# Mutating a nanobody against a Paraburkholderia helix-turn-helix protein

The target was a helix-turn-helix domain-containing protein from Paraburkholderia.

Target sequence: MGIGDRLKEERVRLGYTQPDFAALVGASKSSLIRWEAGTKSPDIAHLAEWSTVGLDVLYVATGTRSQPLESTLTKEEEVLLDNYRHSAPEDQAVVRRTASAVAKPRKRSSAA

Starting nanobody, numbered sequentially along the chain: EVQLVESGGGLVQAGGSLRLSCVASGISLADSNMAWYRQPPGNERDWVATINPRRTYYADSVKGRFTVSRDNAKNTLYLQMNSLEPEDTATYYCWDFRRSIWGQGTLVTVSS

Modelled complex:
Amino acid sequence: MGIGDRLKEERVRLGYTQPDFAALVGASKSSLIRWEAGTKSPDIAHLAEWSTVGLDVLYVATGTRSQPLESTLTKEEEVLLDNYRHSAPEDQAVVRRTASAVAKPRKRSSAA
Amino acid sequence: EVQLVESGGGLVQAGGSLRLSCVASGISLADSNMAWYRQPPGNERDWVATINPRRTYYADSVKGRFTVSRDNAKNTLYLQMNSLEPEDTATYYCWDFRRSIWGQGTLVTVSS
Repeated sequence: MGIGDRLKEERVRLGYTQPDFAALVGASKSSLIRWEAGTKSPDIAHLAEWSTVGLDVLYVATGTRSQPLESTLTKEEEVLLDNYRHSAPEDQAVVRRTASAVAKPRKRSSAA
Repeated sequence: EVQLVESGGGLVQAGGSLRLSCVASGISLADSNMAWYRQPPGNERDWVATINPRRTYYADSVKGRFTVSRDNAKNTLYLQMNSLEPEDTATYYCWDFRRSIWGQGTLVTVSS
């Protein structure tokens, strides 16, 4: 099963027609047909754009389903997120400020 | 209840310009994947342009002549159409990819 077949699987799972799925990334229907047939492949930028509507990029590229975000967190991280989500909005702001204040620079950071 | 209402269509001579509007209610355009499609008389709907929070895309047939934009304060999507050609004659539709919803359409007629 190649990249094109997995792309088609993800499109069908997400509920898009070929023309509409192509339109999401600024491609023609003809391009998507070729990509799903495996005669050409989409660019990384196309996959990135489709990821915003739920396409599993890892699966399309490799055949391996990506793991849920929770599966990559330590138990301590899971507890932290759960406590944060159950805090009042004003207390959530305190948690975000504290995390930002103590974090070491890593080039990019998104706190939940 | 999501609604899309297109307006701004009309009769225009070749080489002229029109600006179409699509007023949305029930969704925030700032967070949406939206598109313009058109249906020429007696033909299928064709993709024209896509806009999302990060970028815009255009069909080759309109690139350089048409510009899609939005005004988040008015929750309104625009299509600026310049250098119009008779082949641009169509009913133009606003499209919400997430909800698969069409507006009623607005007719553009380009005369020679």

Nothing here was measured in the laboratory; all structures and binding effects were predicted by computation.

1. The mutation F97→H, in the nanobody's CDR3, scored far below the starting design. F97 had rested against target residues D20, A23 and L24, whereas the histidine variant could not be placed reliably on the target. Histidine keeps a flat ring but is smaller and more polar, which probably suited the nonpolar alanine and leuine side chains poorly. The starting design remained the current lead.

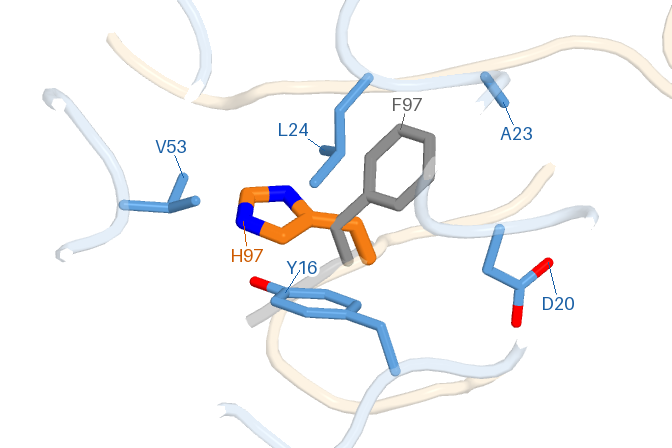
F97→H, with the old side chain in gray, the new one in orange, and target residues Y16, D20, A23, L24 and V53 in blue. In every panel, a dashed line is a polar contact in that particular model; the description keeps to bonds found in a majority of the models.

2. N52→D and Y57→P, made together in CDR2, were strongly disfavored by the calculation. Both original residues had hydrogen-bonded to target E49, and Y57 had also lain across target V25, G26 and E49. No dependable binding geometry emerged. Aspartate may have repelled the glutamate, and proline lacks both ring and hydroxyl, but their effects could not be separated. Neither was kept.

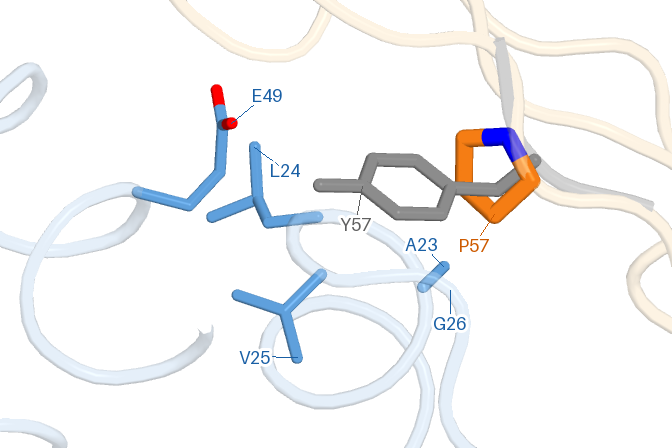
Y57→P near target V25, G26 and E49, with the variant overlaid on the earlier pose.

3. Predicted affinity fell sharply with Y57→L in CDR2 and F97→S in CDR3. The pair removed one aromatic ring from target V25, G26 and E49 and another from target D20, A23 and L24, leaving the binding mode uncertain. Lost packing surface was a plausible cause, though either mutation could have dominated. The current lead was unchanged.

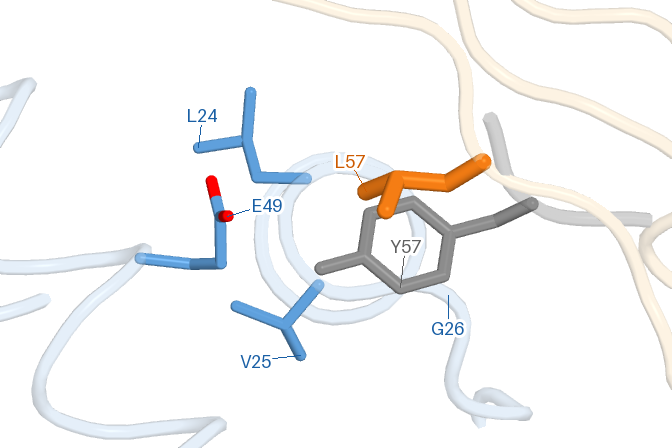
Y57→L beside target L24, V25, G26 and E49.

4. With R54→F in CDR2, the modelled interaction got stronger. Arginine had formed a salt bridge with target E49 and had both hydrogen-bonded to and leaned on target T52. Phenylalanine packed against those same two residues, suggesting that covering their carbon atoms could be worth more here than pairing with their polar groups. Elsewhere, binder N33 gained a hydrogen bond to target T52 and contact with target V53, while binder T50 reached target L24. This variant became the current lead.

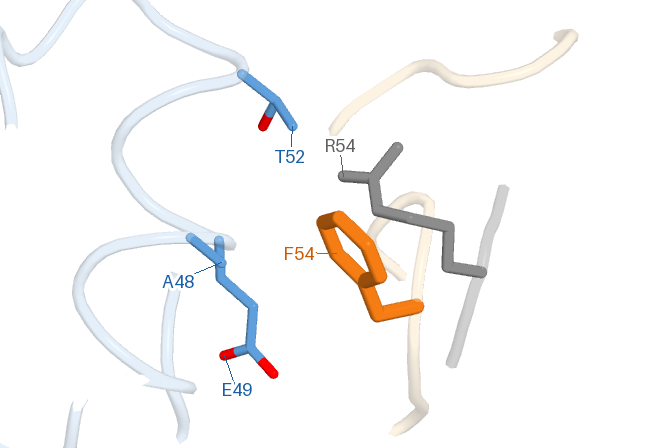
R54→F beside target A48, E49 and T52.

5. Combining R55→N in CDR2 with F97→L in CDR3 was predicted to be very harmful, and both were discarded. At binder position 55, a salt bridge to target E49 became a hydrogen bond. Leucine still met target D20, A23 and L24 but lacked the packing and backbone hydrogen bond that F97 made with target Y16 in the current lead. Binder W95 engaged target D20, while binder N33 and T50 lost their recent gains. The lost charge, the lost ring or both may have been responsible.

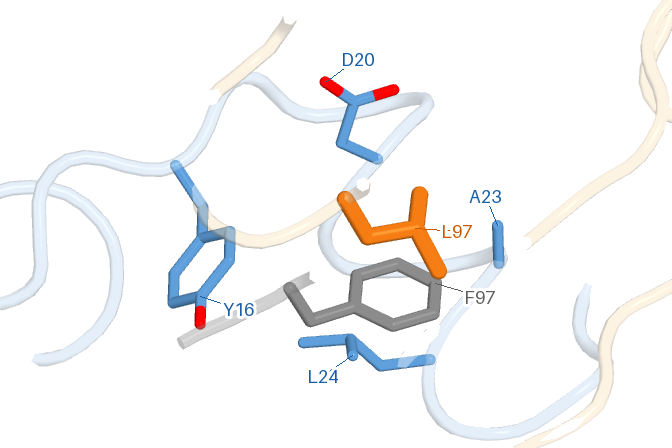
F97→L among target Y16, D20, A23 and L24.

6. On its own, F97→I scored far below the current lead. Isoleucine still touched target Y16, D20, A23 and L24, but the backbone hydrogen bond to Y16 disappeared, and the contacts of binder W95, N33 and T50 shifted as in the previous variant. A branched side chain apparently reached the same neighbors without seating the nanobody as the flat ring did. F97 stayed.

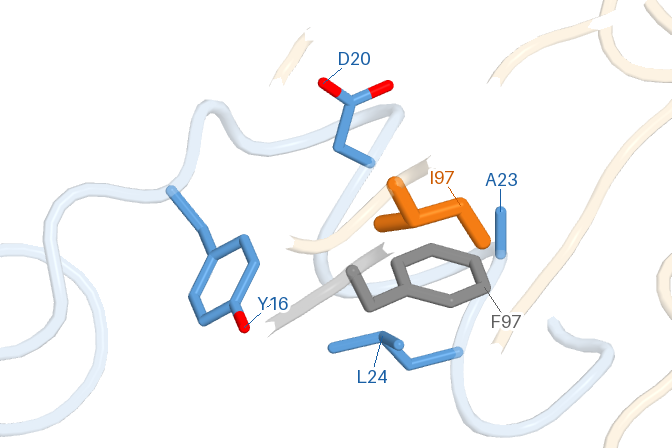
F97→I among target Y16, D20, A23 and L24.

7. The CDR2 pair F54→L and R55→K weakened the modelled interaction and was not kept. Leucine lay against target A48 and E49, where phenylalanine had covered E49 and T52. Lysine preserved the positive charge, yet the salt bridge to target E49 gave way to a backbone hydrogen bond. Arginine's reach and forked tip may have mattered, although this variant did not isolate them.

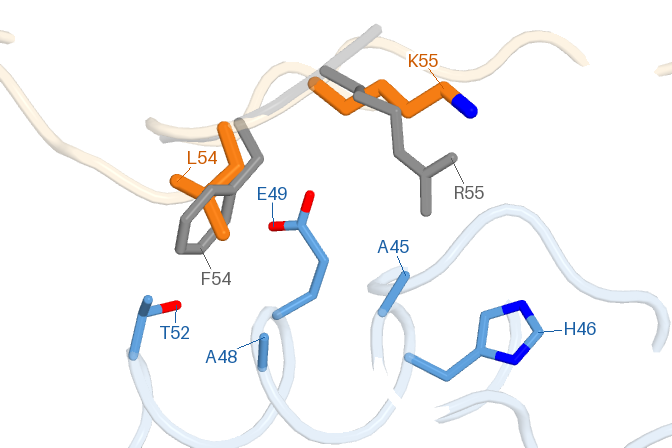
F54→L and R55→K with target A45, H46, A48, E49 and T52.

8. The calculation strongly disfavored N52→Y in CDR2. Asparagine had linked two target helices, hydrogen-bonding to the backbone of L24 and to E49, against which it also packed. With tyrosine, no trustworthy complex was obtained, perhaps because the ring was too bulky for a place occupied by a short amide. The current lead kept N52.

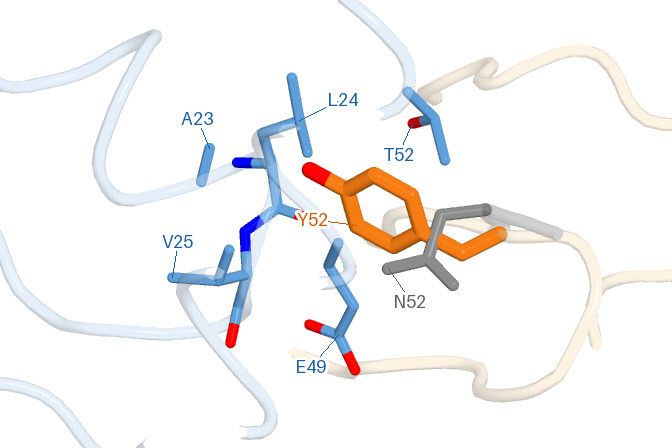
N52→Y near target L24, V25 and E49, with the variant overlaid on the earlier pose.

9. R55→Y, also in CDR2, made predicted affinity fall steeply. It removed the positive charge that had paired with target E49, and the nanobody's placement became uncertain. Because this mutation came alone, it gave more direct evidence that arginine mattered here, probably through its salt bridge. R55 was retained.

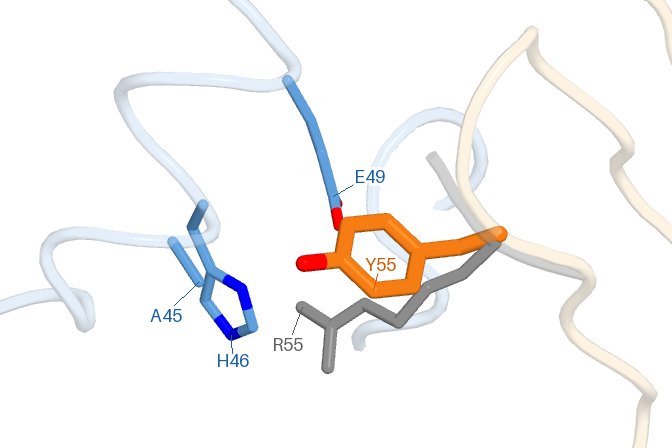
R55→Y near target A45, H46 and E49, with the variant overlaid on the earlier pose.

10. A variant carrying F54→T in CDR2 and F97→V in CDR3 scored far below the current lead and was dropped. Small branched side chains replaced the ring on target E49 and T52 and the ring on target Y16, D20, A23 and L24. They may have been too short to cover these patches, but there was no reliable structure to inspect and no way to divide the blame.

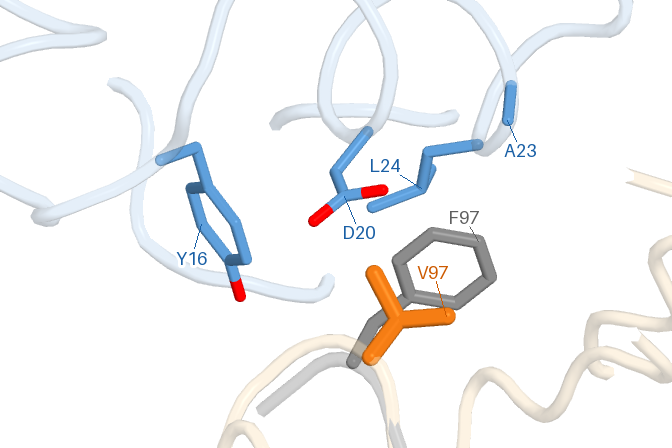
F97→V near target Y16, D20, A23 and L24, with the variant overlaid on the earlier pose.

11. A30→R in CDR1 and S100→Q in CDR3 were together favored by the calculation. Binder position 30 made no lasting target contact before or after. Serine had made none either, but the longer glutamine hydrogen-bonded to the backbone of target L14 and rested on target Y16. That made Q100 the likelier contributor, though it was not tested alone. Both mutations entered the current lead.

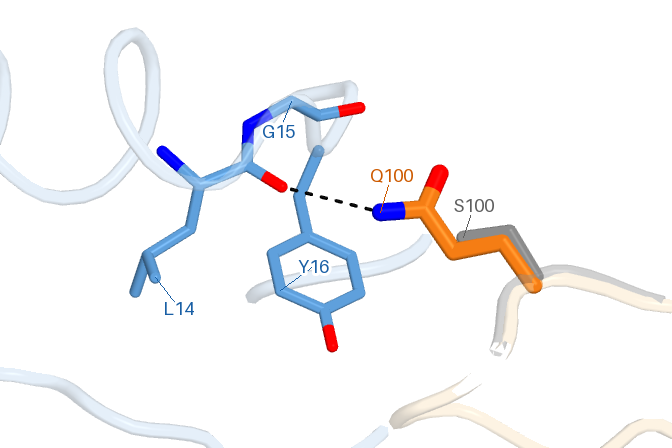
S100→Q near target L14, G15 and Y16, with the earlier binder overlaid on the variant's pose.

12. F97→V, this time alone, was predicted to be very harmful. Valine kept the backbone hydrogen bond to target Y16 and the packing on Y16 and L24, but traded target A23 for V53. Binder Y37 and W95 gained packing, while binder N33 came off target L24 and binder W47 off target G26. The hydrogen bond was evidently not sufficient, which pointed to the ring's size and shape. The current lead stood.

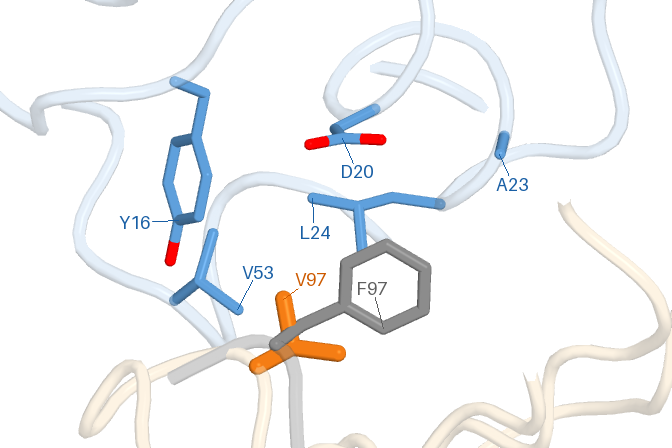
F97→V among target Y16, D20, A23, L24 and V53.

13. With I27→S in CDR1 and F97→K in CDR3, the modelled interaction got much weaker. Binder I27 had no persistent target contact, whereas F97 had sat on target Y16, A23 and L24. Placing a charge on that largely nonpolar patch may explain why no convincing complex was found, although an indirect effect of I27→S could not be excluded. Neither was carried forward.

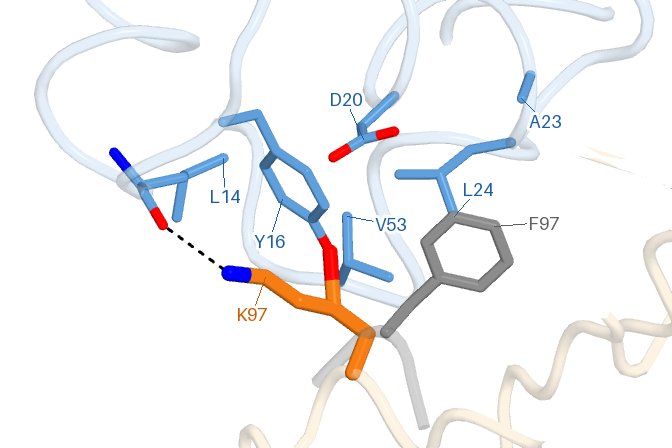
F97→K among target L14, Y16, D20, A23, L24 and V53.

14. Predicted affinity rose with N33→P in CDR1. Asparagine had touched target L24 and V53 and hydrogen-bonded to target T52; proline packed against all three. Its compact nonpolar ring probably suited these methyl-bearing side chains, and it may also have stiffened the loop. Although binder F54 lost contact with target T52, this variant became the current lead.

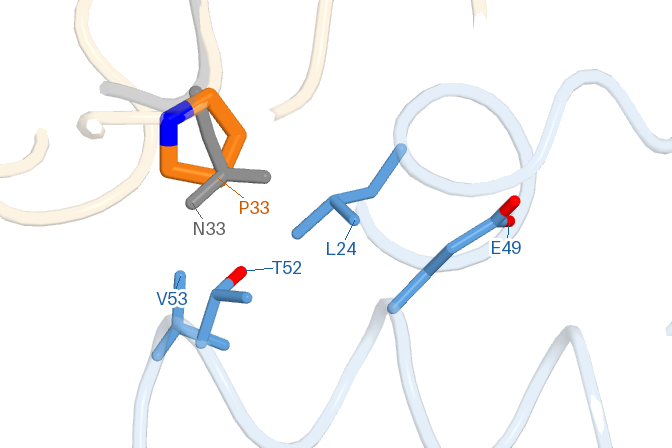
N33→P beside target L24, E49, T52 and V53.

15. T50→M in CDR2 was heavily disfavored by the calculation. Methionine kept contact with target L24 but lost threonine's hydrogen bond to the backbone of target A23. Binder W47 also left target G26, while binder F97 picked up target D20. The missing hydroxyl and extra length plausibly disturbed a close fit, and T50 stayed.

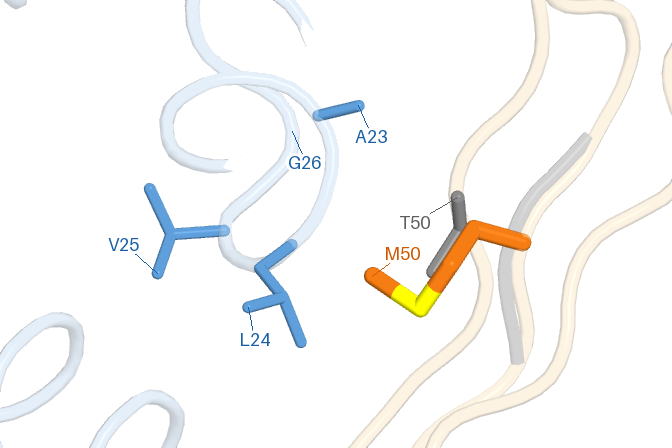
T50→M near target A23, L24, V25 and G26, with the earlier binder overlaid on the variant's pose.

16. Y57→Q in CDR2 scored below the current lead and was set aside. Glutamine preserved the hydrogen bond to the backbone of target V25 and the contact with target G26. It lost the packing on target V25 and E49 and the hydrogen bond to E49, suggesting that a flexible amide could do only part of tyrosine's job.

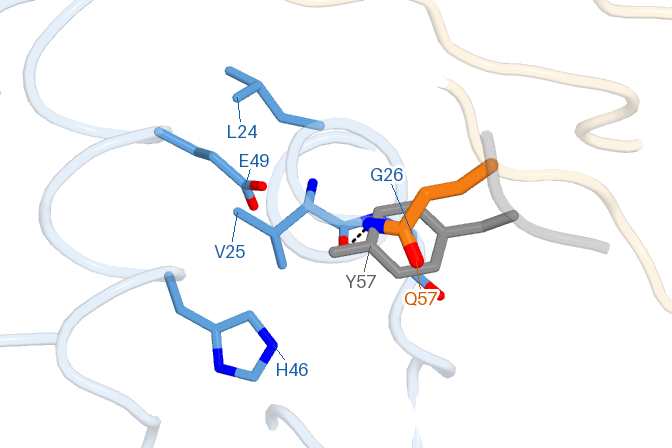
Y57→Q beside target L24, V25, G26, H46 and E49.

17. N52→P in CDR2 brought a large fall in predicted affinity and was rejected. Asparagine had hydrogen-bonded to the backbone of target L24 and pressed against target E49; proline only grazed them. Binder Y57 also lost its hydrogen bond to the backbone of target V25. Proline cannot donate a hydrogen bond and may have reshaped the loop as well.

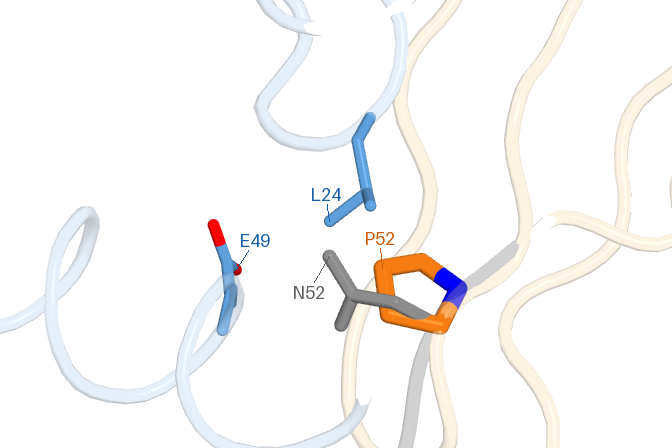
N52→P beside target L24 and E49.

The best design overall carried A30→R, N33→P, R54→F and S100→Q. It scored far above the starting nanobody, and its interface was predicted with confidence.

Final sequence: EVQLVESGGGLVQAGGSLRLSCVASGISLRDSPMAWYRQPPGNERDWVATINPFRTYYADSVKGRFTVSRDNAKNTLYLQMNSLEPEDTATYYCWDFRRQIWGQGTLVTVSS

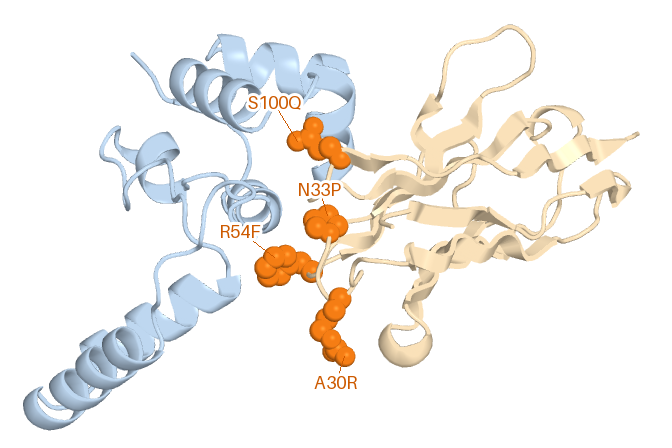
The final complex, with the target in pale blue, the binder in pale orange, and side chains that differ from the start as orange spheres.

Against this target, the predictions favored nonpolar rings at three binder positions: P33 on target L24, T52 and V53, F54 on target A48 and E49, and F97 on target A23 and L24. They also favored well-placed polar groups in CDR2: short hydrogen-bond donors, T50 and N52, for the target backbone at A23 and L24; R55 for the charge of target E49; and Y57 to span target V25, G26 and E49. Binder Q100 extended the interface to target L14 and Y16, though its predicted benefit was seen only alongside R30. Binder Y37, W47, P53 and R98 also made contacts but were never varied.

The calculation disfavored every variant that replaced F97, whether with an aliphatic, polar or charged side chain. It likewise argued against bulky residues at binder positions 50 and 52, proline at 52, and giving up R55 or Y57.